Side-chain recognition between a minibinder and a Nitrospira DUF6883 protein

The target is a DUF6883 domain-containing protein from Nitrospira.

Target sequence: MKLSAETVISEDKLVRYLLVPQLRGDKSSFLRRSGYELSNAAHLLRDMRDQILPLDAIPLERNQFGQYYEIRGALKGPNGTILSVRTIWMTEHLSGTTKFITLIPDNGR

Starting minibinder: QSALEKAVDEIIAILKDIEKAYDFFAHAEYVAKFESGKYSQKAFRDALLNTAAAYVKDEDDLKELKDIIKKTELNLSQIQSELKKLAKQ

Backbone model:
């Protein structure tokens, strides 16, 4: 199935979470391989919306917060490097809004 | 009112939106359950701390939010119950 084109991708999650170095669960080093950094977070947002969001979504678990989905795909960054990614999304029960949760490297398994 | 219920109320007040609180806790729940391999209170707390800045830009509010998270033993199932109760009010 496909998620709504109106799905929310928070720029604050990009600039204050994904692209910020972390001691555990760091996403920034992986994303930097394709040229994403704080200064071009808007590019990452556009690429996620244009390259990943239109792909098929697989339903994961449902809980009291909502229904999780996974989209696996190829994300081509500003320097031309292609990353294999797993992206996690949720349709929240409270609002009915679908929004971006997090991004993980896809090891190709 | 329990310490957890008070902490959840304070977090909602800082976020200014119960929907934002849902998002904040849902993110941490996913990370704690699936990225960390095995759920634990520490994994959940670490996930909340790692993402707090995405939900609060005010420096004083962010410090307050992080302090609440550090000093309160936030239990996922109890948080879900409290948020569901508050959403009905």
């Amino acid at each position: 199935m496909k998620l709504s084109a109106e799905t929310v991708i928070s720029e604050d999650k990009l600039v204050r979470y994904l692209l910020v170095p972390q001691l555990r669960g760091d996403k920034s080093s992986f994303l930097r391989r394709s040229g994403y950094e704080l200064s071009n977070a808007a590019h990452l947002l556009r690429d996620m919306r244009d390259q990943i969001l239109p792909l098929d979504a697989i339903p994961l678990e449902r809980n009291q917060f909502g229904q999780y989905y996974e989209i696996r795909g190829a994300l081509k960054g500003p320097n031309g490097t292609i990353l294999s990614v797993r992206t996690i999304w949720m349709t929240e029960h409270l609002s009915g809004t679908t929004k971006f949760i997090t991004l993980i490297p896809d090891n190709g398994r | 009112q329990s310490a957890l219920e008070k902490a959840v109320d304070e977090i909602i007040a800082i976020l200014k939106d119960i929907e934002k609180a849902y998002d904040f806790f849902a993110h941490a729940e996913y990370v704690a359950k699936f990225e960390s391999g095995k759920y634990s209170q520490k994994a959940f707390r670490d996930a909340l701390l790692n993402t707090a800045a995405a939900y609060v830009k005010d420096e004083d509010d962010l410090k307050e939010l992080k302090d609440i998270i550090k000093k309160t033993e936030l239990n996922l199932s109890q948080i879900q119950s409290e948020l569901k109760k508050l959403a009905k009010q």

All structures here are computed, so every effect on binding is a prediction rather than a measurement.

1. Y22Q and Y30M together leave computed binding about the same, and the starting design remains the incumbent. The binder's Gln22 still lies against target Phe65 but lacks the tyrosine's contact with Leu94. Met30 keeps target Tyr68 and Ile88 as partners and trades Thr102 for Ile101. Elsewhere, hydrogen bonds to target Tyr68 and Lys13 disappear while binder Phe34 finds new nonpolar contacts, so gains and losses may cancel.

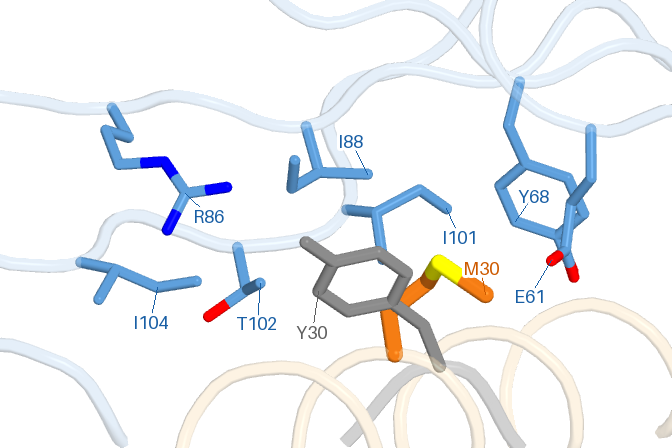
Y30M near target Tyr68, Ile88 and Ile101, with the old side chain gray, the new one orange and target residues blue. Dashes in these pictures mark polar contacts in a single prediction; some don't hold up in repeat predictions, and the text doesn't count them.

2. For I79V, the predicted effect is neutral, and the incumbent stands. Neither side chain makes lasting contact with the target from this site in helix 5, which probably explains why removing a methyl group matters so little.

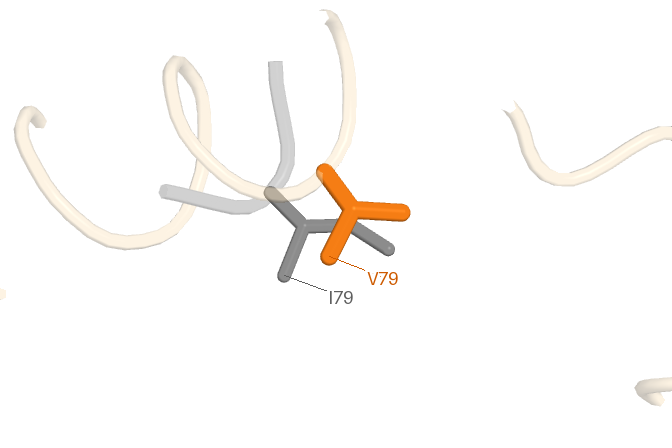
I79V, with no target residue near enough to draw.

3. V31E is computed to be favorable. In helix 2 of the binder, valine only grazes target Tyr17, whereas glutamate hydrogen-bonds to Tyr17 and Thr102 and forms a salt bridge with Lys27. A carboxylate suits this cluster of hydroxyl groups and positive charge, apparently enough to outweigh the loss of hydrogen bonds to target Tyr68 elsewhere. The variant becomes the incumbent.

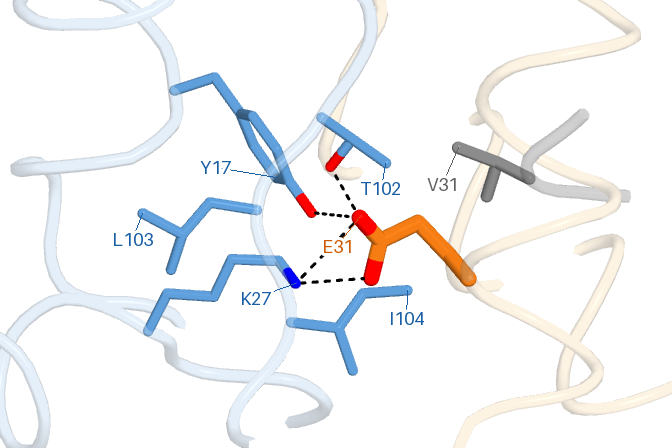
V31E among target Tyr17, Lys27 and Thr102.

4. With E19Y, Y22Q and D23E, all in helix 2, the modelled interaction gets much stronger. Tyr19 removes a negative charge from beside target Glu92 and rests against Phe65, Glu92 and Leu94. Gln22 gives up contact with target Asn63 and Gln64, keeps Phe65 and hydrogen-bonds to Tyr68. Glu23, a methylene longer than aspartate, retains the salt bridge to target Lys99, adds one to Lys13 and touches Ile101. Better charge matching plausibly contributes, although the mutations cannot be credited separately. All three are carried forward.

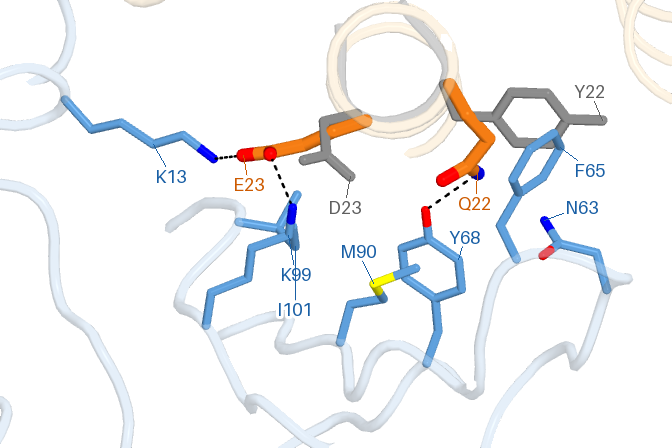
D23E and Y22Q with target Lys13, Phe65, Tyr68, Lys99 and Ile101.

5. The pair E23R and K57Y is strongly disfavored by the calculation and is not kept. The variant cannot be placed reliably on the target, so its contacts are unknown. In the incumbent, Glu23 pairs with target Lys13 and Lys99, and the loop residue Lys57 pairs with target Asp12. Reversing the first charge and removing the second would be expected to undo this complementarity.

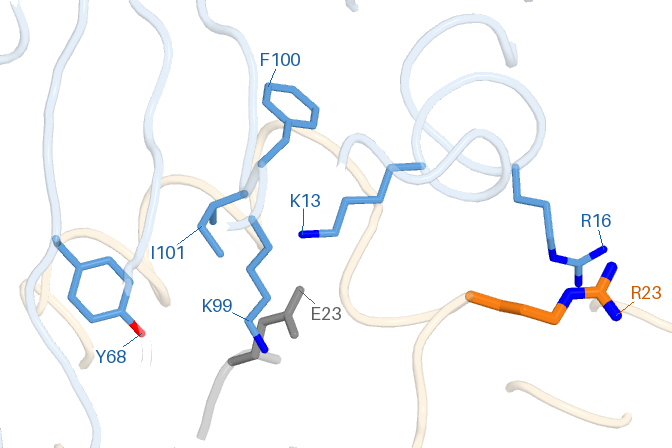
E23R laid onto the incumbent's pose, near target Lys13 and Lys99.

6. Computed binding goes down sharply with I18W, leaving the incumbent in place. The binder's Ile18, in helix 2, leans on target Phe65, but tryptophan finds no stable partner on the target. The indole may be too bulky to fit where the aliphatic chain does.

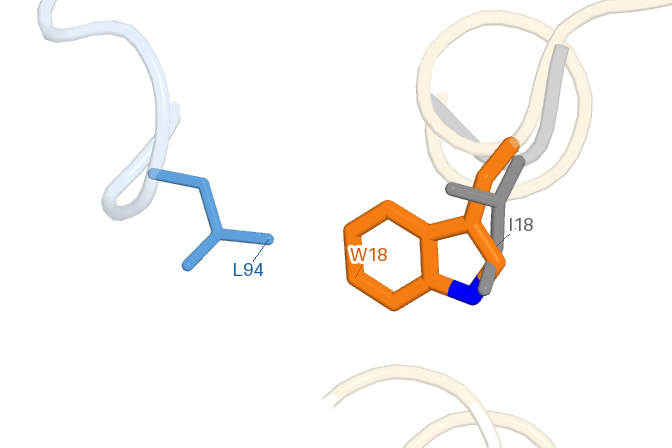
I18W near target Leu94, with the old binder laid onto the new pose.

7. T51I with S81T has a positive predicted effect, and both mutations enter the incumbent. Binder residue 51, in helix 3, lies against target Tyr17 before and after, while residue 81, in helix 5, has no persistent target contact in either form. Isoleucine may give the aromatic ring a better nonpolar surface. The contacts do not establish this, and their only change is a lost hydrogen bond from the backbone of binder Val56 to target Arg16.

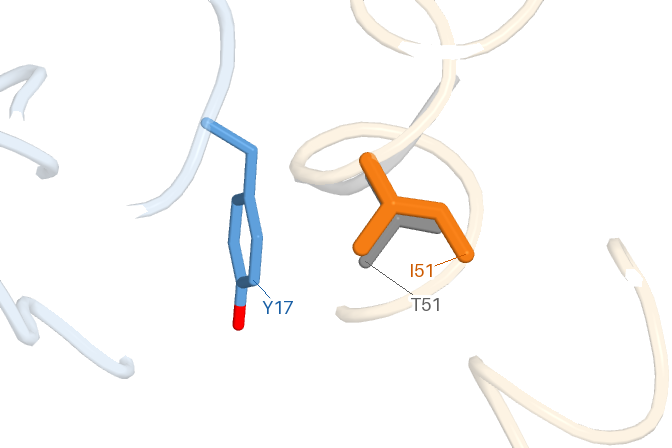
T51I beside target Tyr17.

8. Made alone, Y30M leaves the modelled interaction much weaker and is discarded. The incumbent's Tyr30 lies across target Leu60, Tyr68 and Ile88 and hydrogen-bonds to Glu61, whereas methionine retains only Tyr68 and Ile88. In trial 1 the same mutation was part of a neutral pair, but the starting tyrosine lacked the Leu60 and Glu61 contacts. There may now be more to lose at this position.

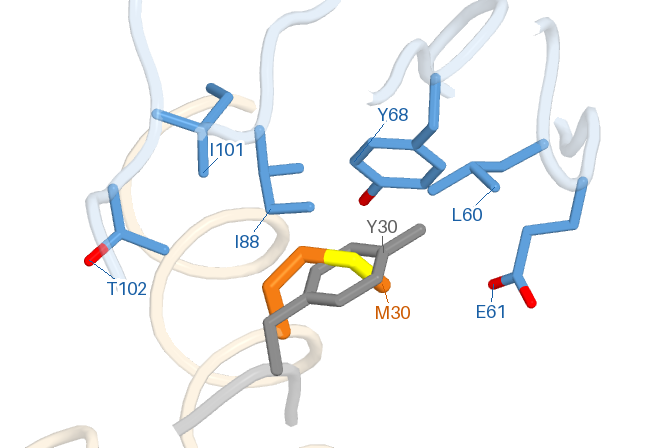
Y30M with target Leu60, Glu61, Tyr68 and Ile88.

9. Y30I, Y55F and L62T are together computed to be highly unfavorable, and none is retained. Like methionine, Ile30 misses target Leu60 and Glu61. Phe55, in helix 3, lacks the hydroxyl and loses both the hydrogen bond and the packing with target Lys13. Thr62, in helix 4, gives up only a glancing contact with target Arg16. The salt bridge from binder Glu23 to target Lys13 also disappears. The missing tyrosines are likely causes, though their shares are unknown.

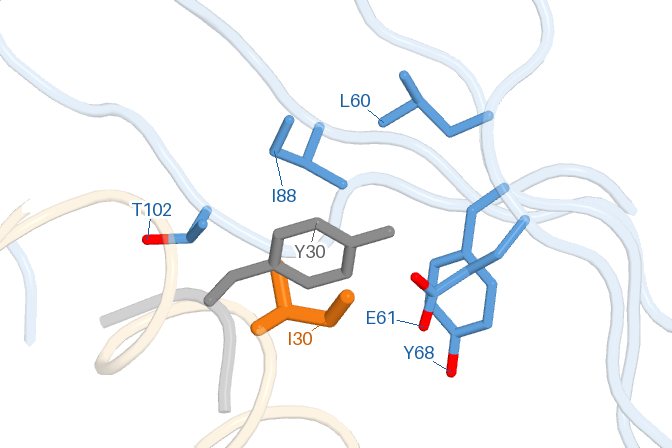
Y30I with target Leu60, Glu61, Tyr68 and Ile88.

10. K84V makes no appreciable difference to computed binding, so the incumbent keeps its lysine. That helix 5 residue rests against target Gln64, which valine scarcely reaches. Weakening this contact alone appears to cost little.

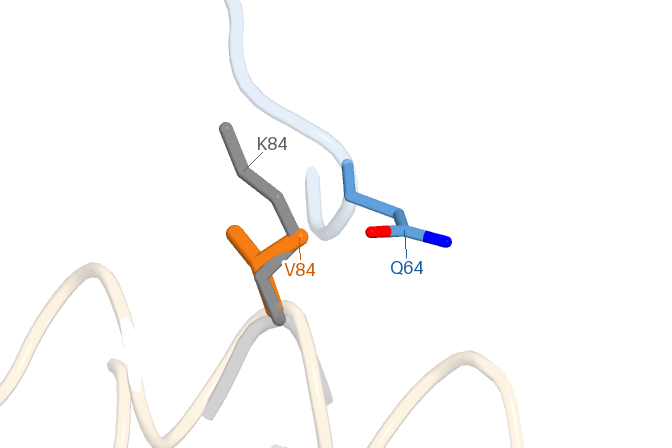
K84V beside target Gln64.

11. The calculation is indifferent to A53P, and the incumbent is unchanged. Both alanine and proline at this helix 3 site touch target Arg16 and hydrogen-bond to it through the backbone. Proline lacks an amide hydrogen but keeps its carbonyl, which can still accept a bond from arginine.

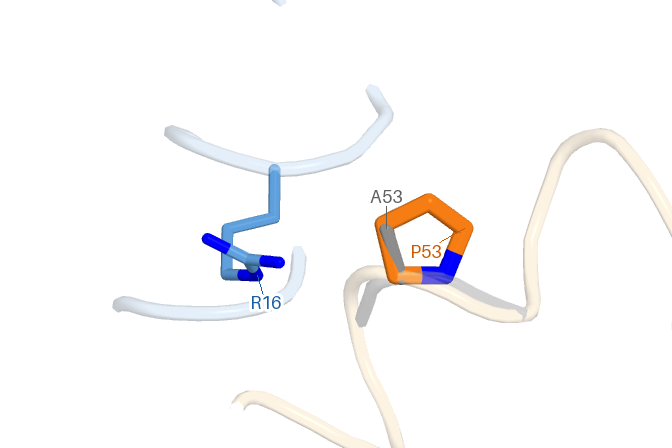
A53P beside target Arg16.

12. When I18A accompanies A53P, computed binding goes down, and the pair is set aside. Pro53 preserves the contacts with target Arg16, Ala18 still touches target Phe65, and contact with target Gln64 passes from binder Lys84 to Ala87. Since A53P alone is neutral, the smaller surface of Ala18 is a reasonable suspect, although the mutations may also interact.

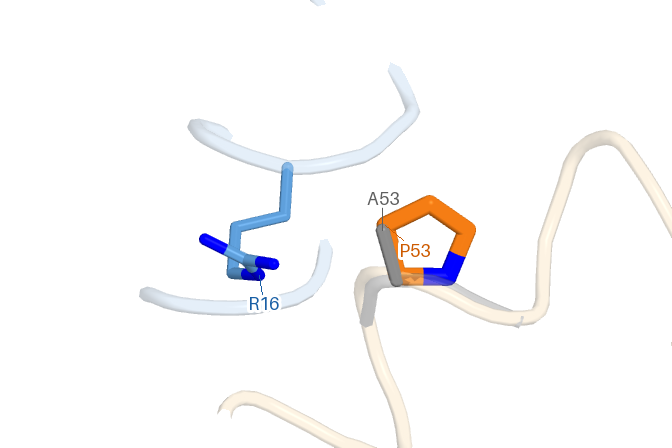
A53P and the neighboring target Arg16.

13. The predicted effect of F34I, A54H and K57Y is strongly negative, and the incumbent holds. Ile34, in a loop, keeps target Ile104 and adds Arg86. His54 puts a larger side chain against target Lys13, which loses its contact with binder His27. Tyr57 replaces the salt bridge to target Asp12 with a hydrogen bond. Crowding and the lost charge pair could both contribute, but neither is isolated.

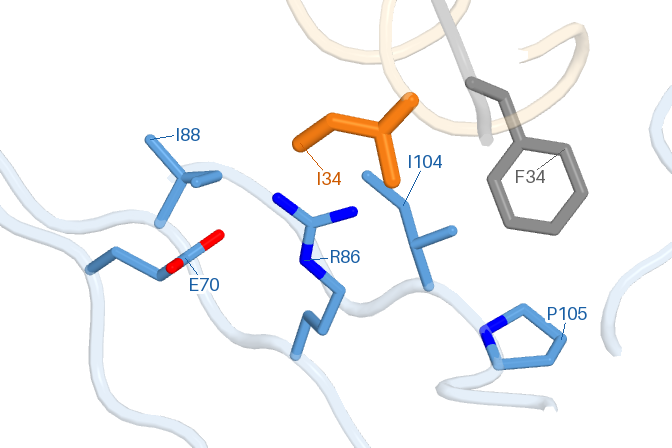
F34I near target Arg86, Ile88 and Ile104.

14. Combining I18Y, E35P and K42R makes the modelled interaction far weaker, so none is adopted. Tyr18 only brushes target Phe65, echoing the lost contact with tryptophan at this site, and helix 5 loses contacts with target Gln64 and Phe65. Binder residue 35 has no lasting target partner in either form, though proline could distort its loop. Arg42 leaves a positive charge near target Arg24, as lysine does.

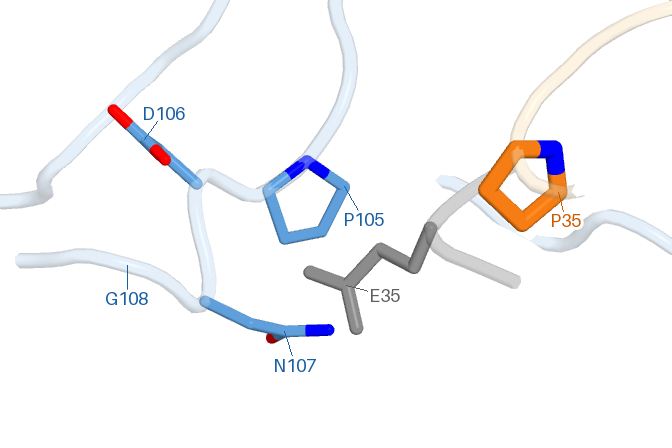
E35P near target Pro105, Asp106, Asn107 and Gly108.

15. A53P and K84V together are disfavored by the calculation and are not carried forward. Pro53 retains its contacts with target Arg16, and Val84 both touches target Gln64 and makes a backbone hydrogen bond to it. These contacts do not explain the decline, but the trial shows that individually neutral mutations need not be neutral in combination.

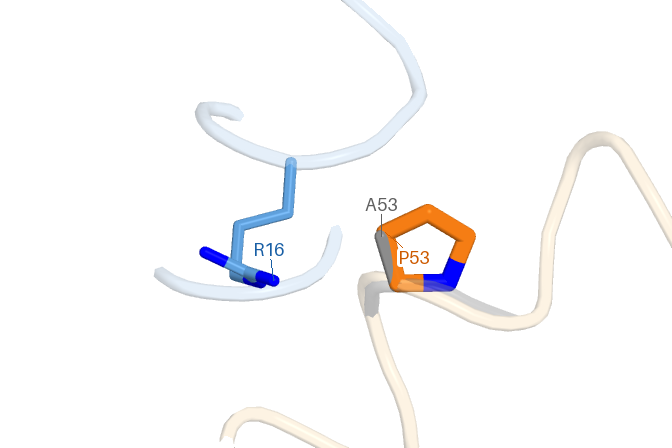
A53P shown with target Arg16.

16. With Y30M and N50E, computed binding goes down steeply, and the incumbent stays. Met30 reaches target Ile101 but again loses Leu60 and Glu61. In helix 3, Glu50 gains a salt bridge to target Arg24 while giving up asparagine's hydrogen bond to that residue's backbone and its packing against Tyr17 and Gln22. Y30M alone is enough for a large decline, and the new charge pair does not rescue it.

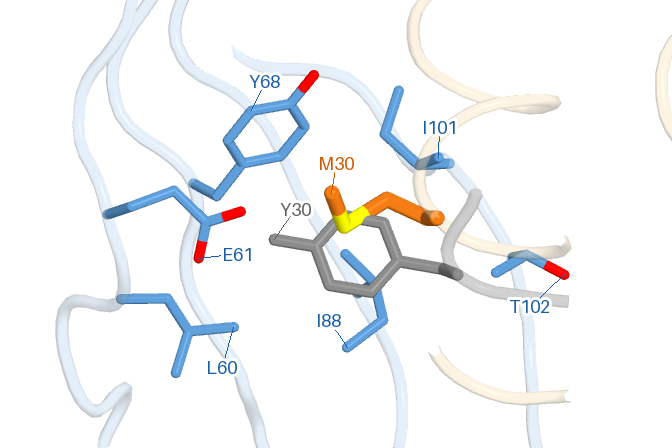
Y30M among target Leu60, Glu61, Tyr68, Ile88 and Ile101.

17. Y19E plus F34K is computed to be very unfavorable and is dropped. No dependable bound arrangement emerges, so only the old contacts offer guidance. Glu19 would bring negative charge back toward target Glu92 and remove the ring that covers Phe65 and Leu94. Lys34 would put a charged group where phenylalanine meets the target's nonpolar Ile104.

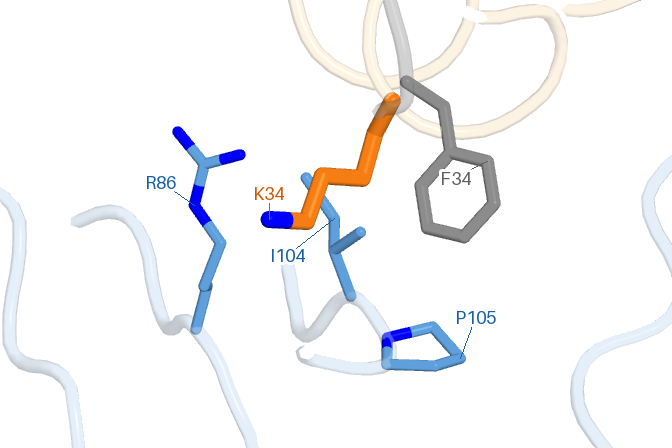
F34K laid onto the incumbent's pose, near target Arg86, Ile104 and Pro105.

18. E31T on its own has a large negative predicted effect, and glutamate is retained. The short, uncharged threonine loses the hydrogen bonds to target Tyr17 and Thr102 and the salt bridge to Lys27. Farther along the helix, binder Ile18 and Tyr19 come away from target Phe65. Binder Glu35 pairs with target Lys27 instead without making up the loss, which suggests that the placement of the carboxylate matters as well as its charge.

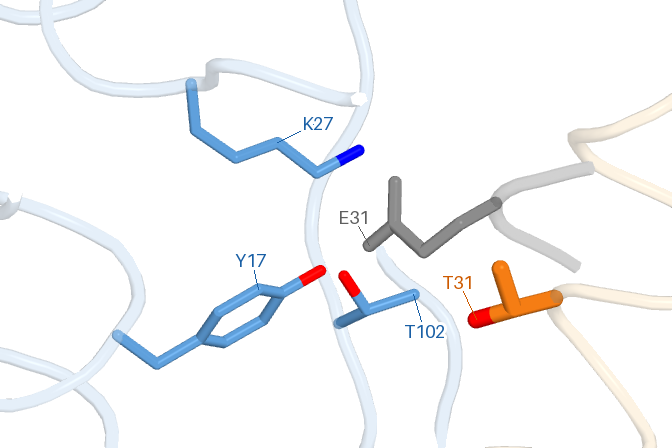
E31T with target Tyr17, Lys27 and Thr102.

19. Y19S, E31T and I51S are heavily disfavored by the calculation, leaving the incumbent as it is. Ser19 hydrogen-bonds to target Glu92 but lacks tyrosine's broad packing, Thr31 makes only marginal contacts, and Ser51 offers target Tyr17 a smaller, more polar surface. E31T could account for a large decline by itself, so the cost of either serine is uncertain.

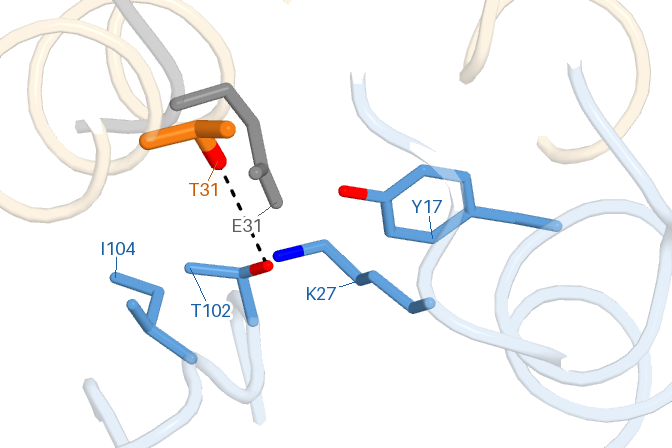
E31T with target Tyr17, Lys27, Thr102 and Ile104.

The best design is the incumbent from trial 7, carrying E19Y, Y22Q, D23E, V31E, T51I and S81T. Its computed binding is far better than that of the starting design, and its interface is predicted with confidence.

Final minibinder: QSALEKAVDEIIAILKDIYKAQEFFAHAEYEAKFESGKYSQKAFRDALLNIAAAYVKDEDDLKELKDIIKKTELNLSQIQTELKKLAKQ

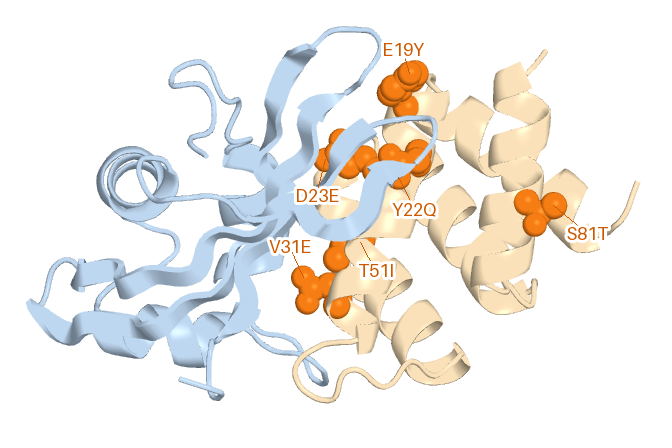
The final complex, with the target pale blue, the binder pale orange and side chains that differ from the start as orange spheres.

The predictions favor a binder whose helix 2 matches both the polar groups and the nonpolar patches of this target. Single mutations give the clearest support to Glu31, whose carboxylate joins target Tyr17, Lys27 and Thr102, and to Tyr30, which in the improved interface combines packing against target Leu60, Tyr68 and Ile88 with a hydrogen bond to Glu61. Position 18 appears to suit a medium aliphatic side chain against target Phe65. Tyr19, Gln22 and Glu23 are favored as a group, supplying an uncharged ring beside target Glu92, a hydrogen bond to Tyr68 and an acid that reaches Lys13 and Lys99.

In helix 3 and the following loop, the evidence comes mostly from combined mutations. It favors nonpolar Ile51 against target Tyr17, the hydroxyl-bearing Tyr55 at target Lys13 and positive Lys57 opposite target Asp12. Binder positions 53, 79 and 84 each tolerate the mutation tried there, though A53P and K84V are unfavorable together. The predictions argue against large aromatics at position 18, methionine or isoleucine at 30 and short neutral residues at 31, and, less directly, against a negative charge at 19 or a positive one at 23.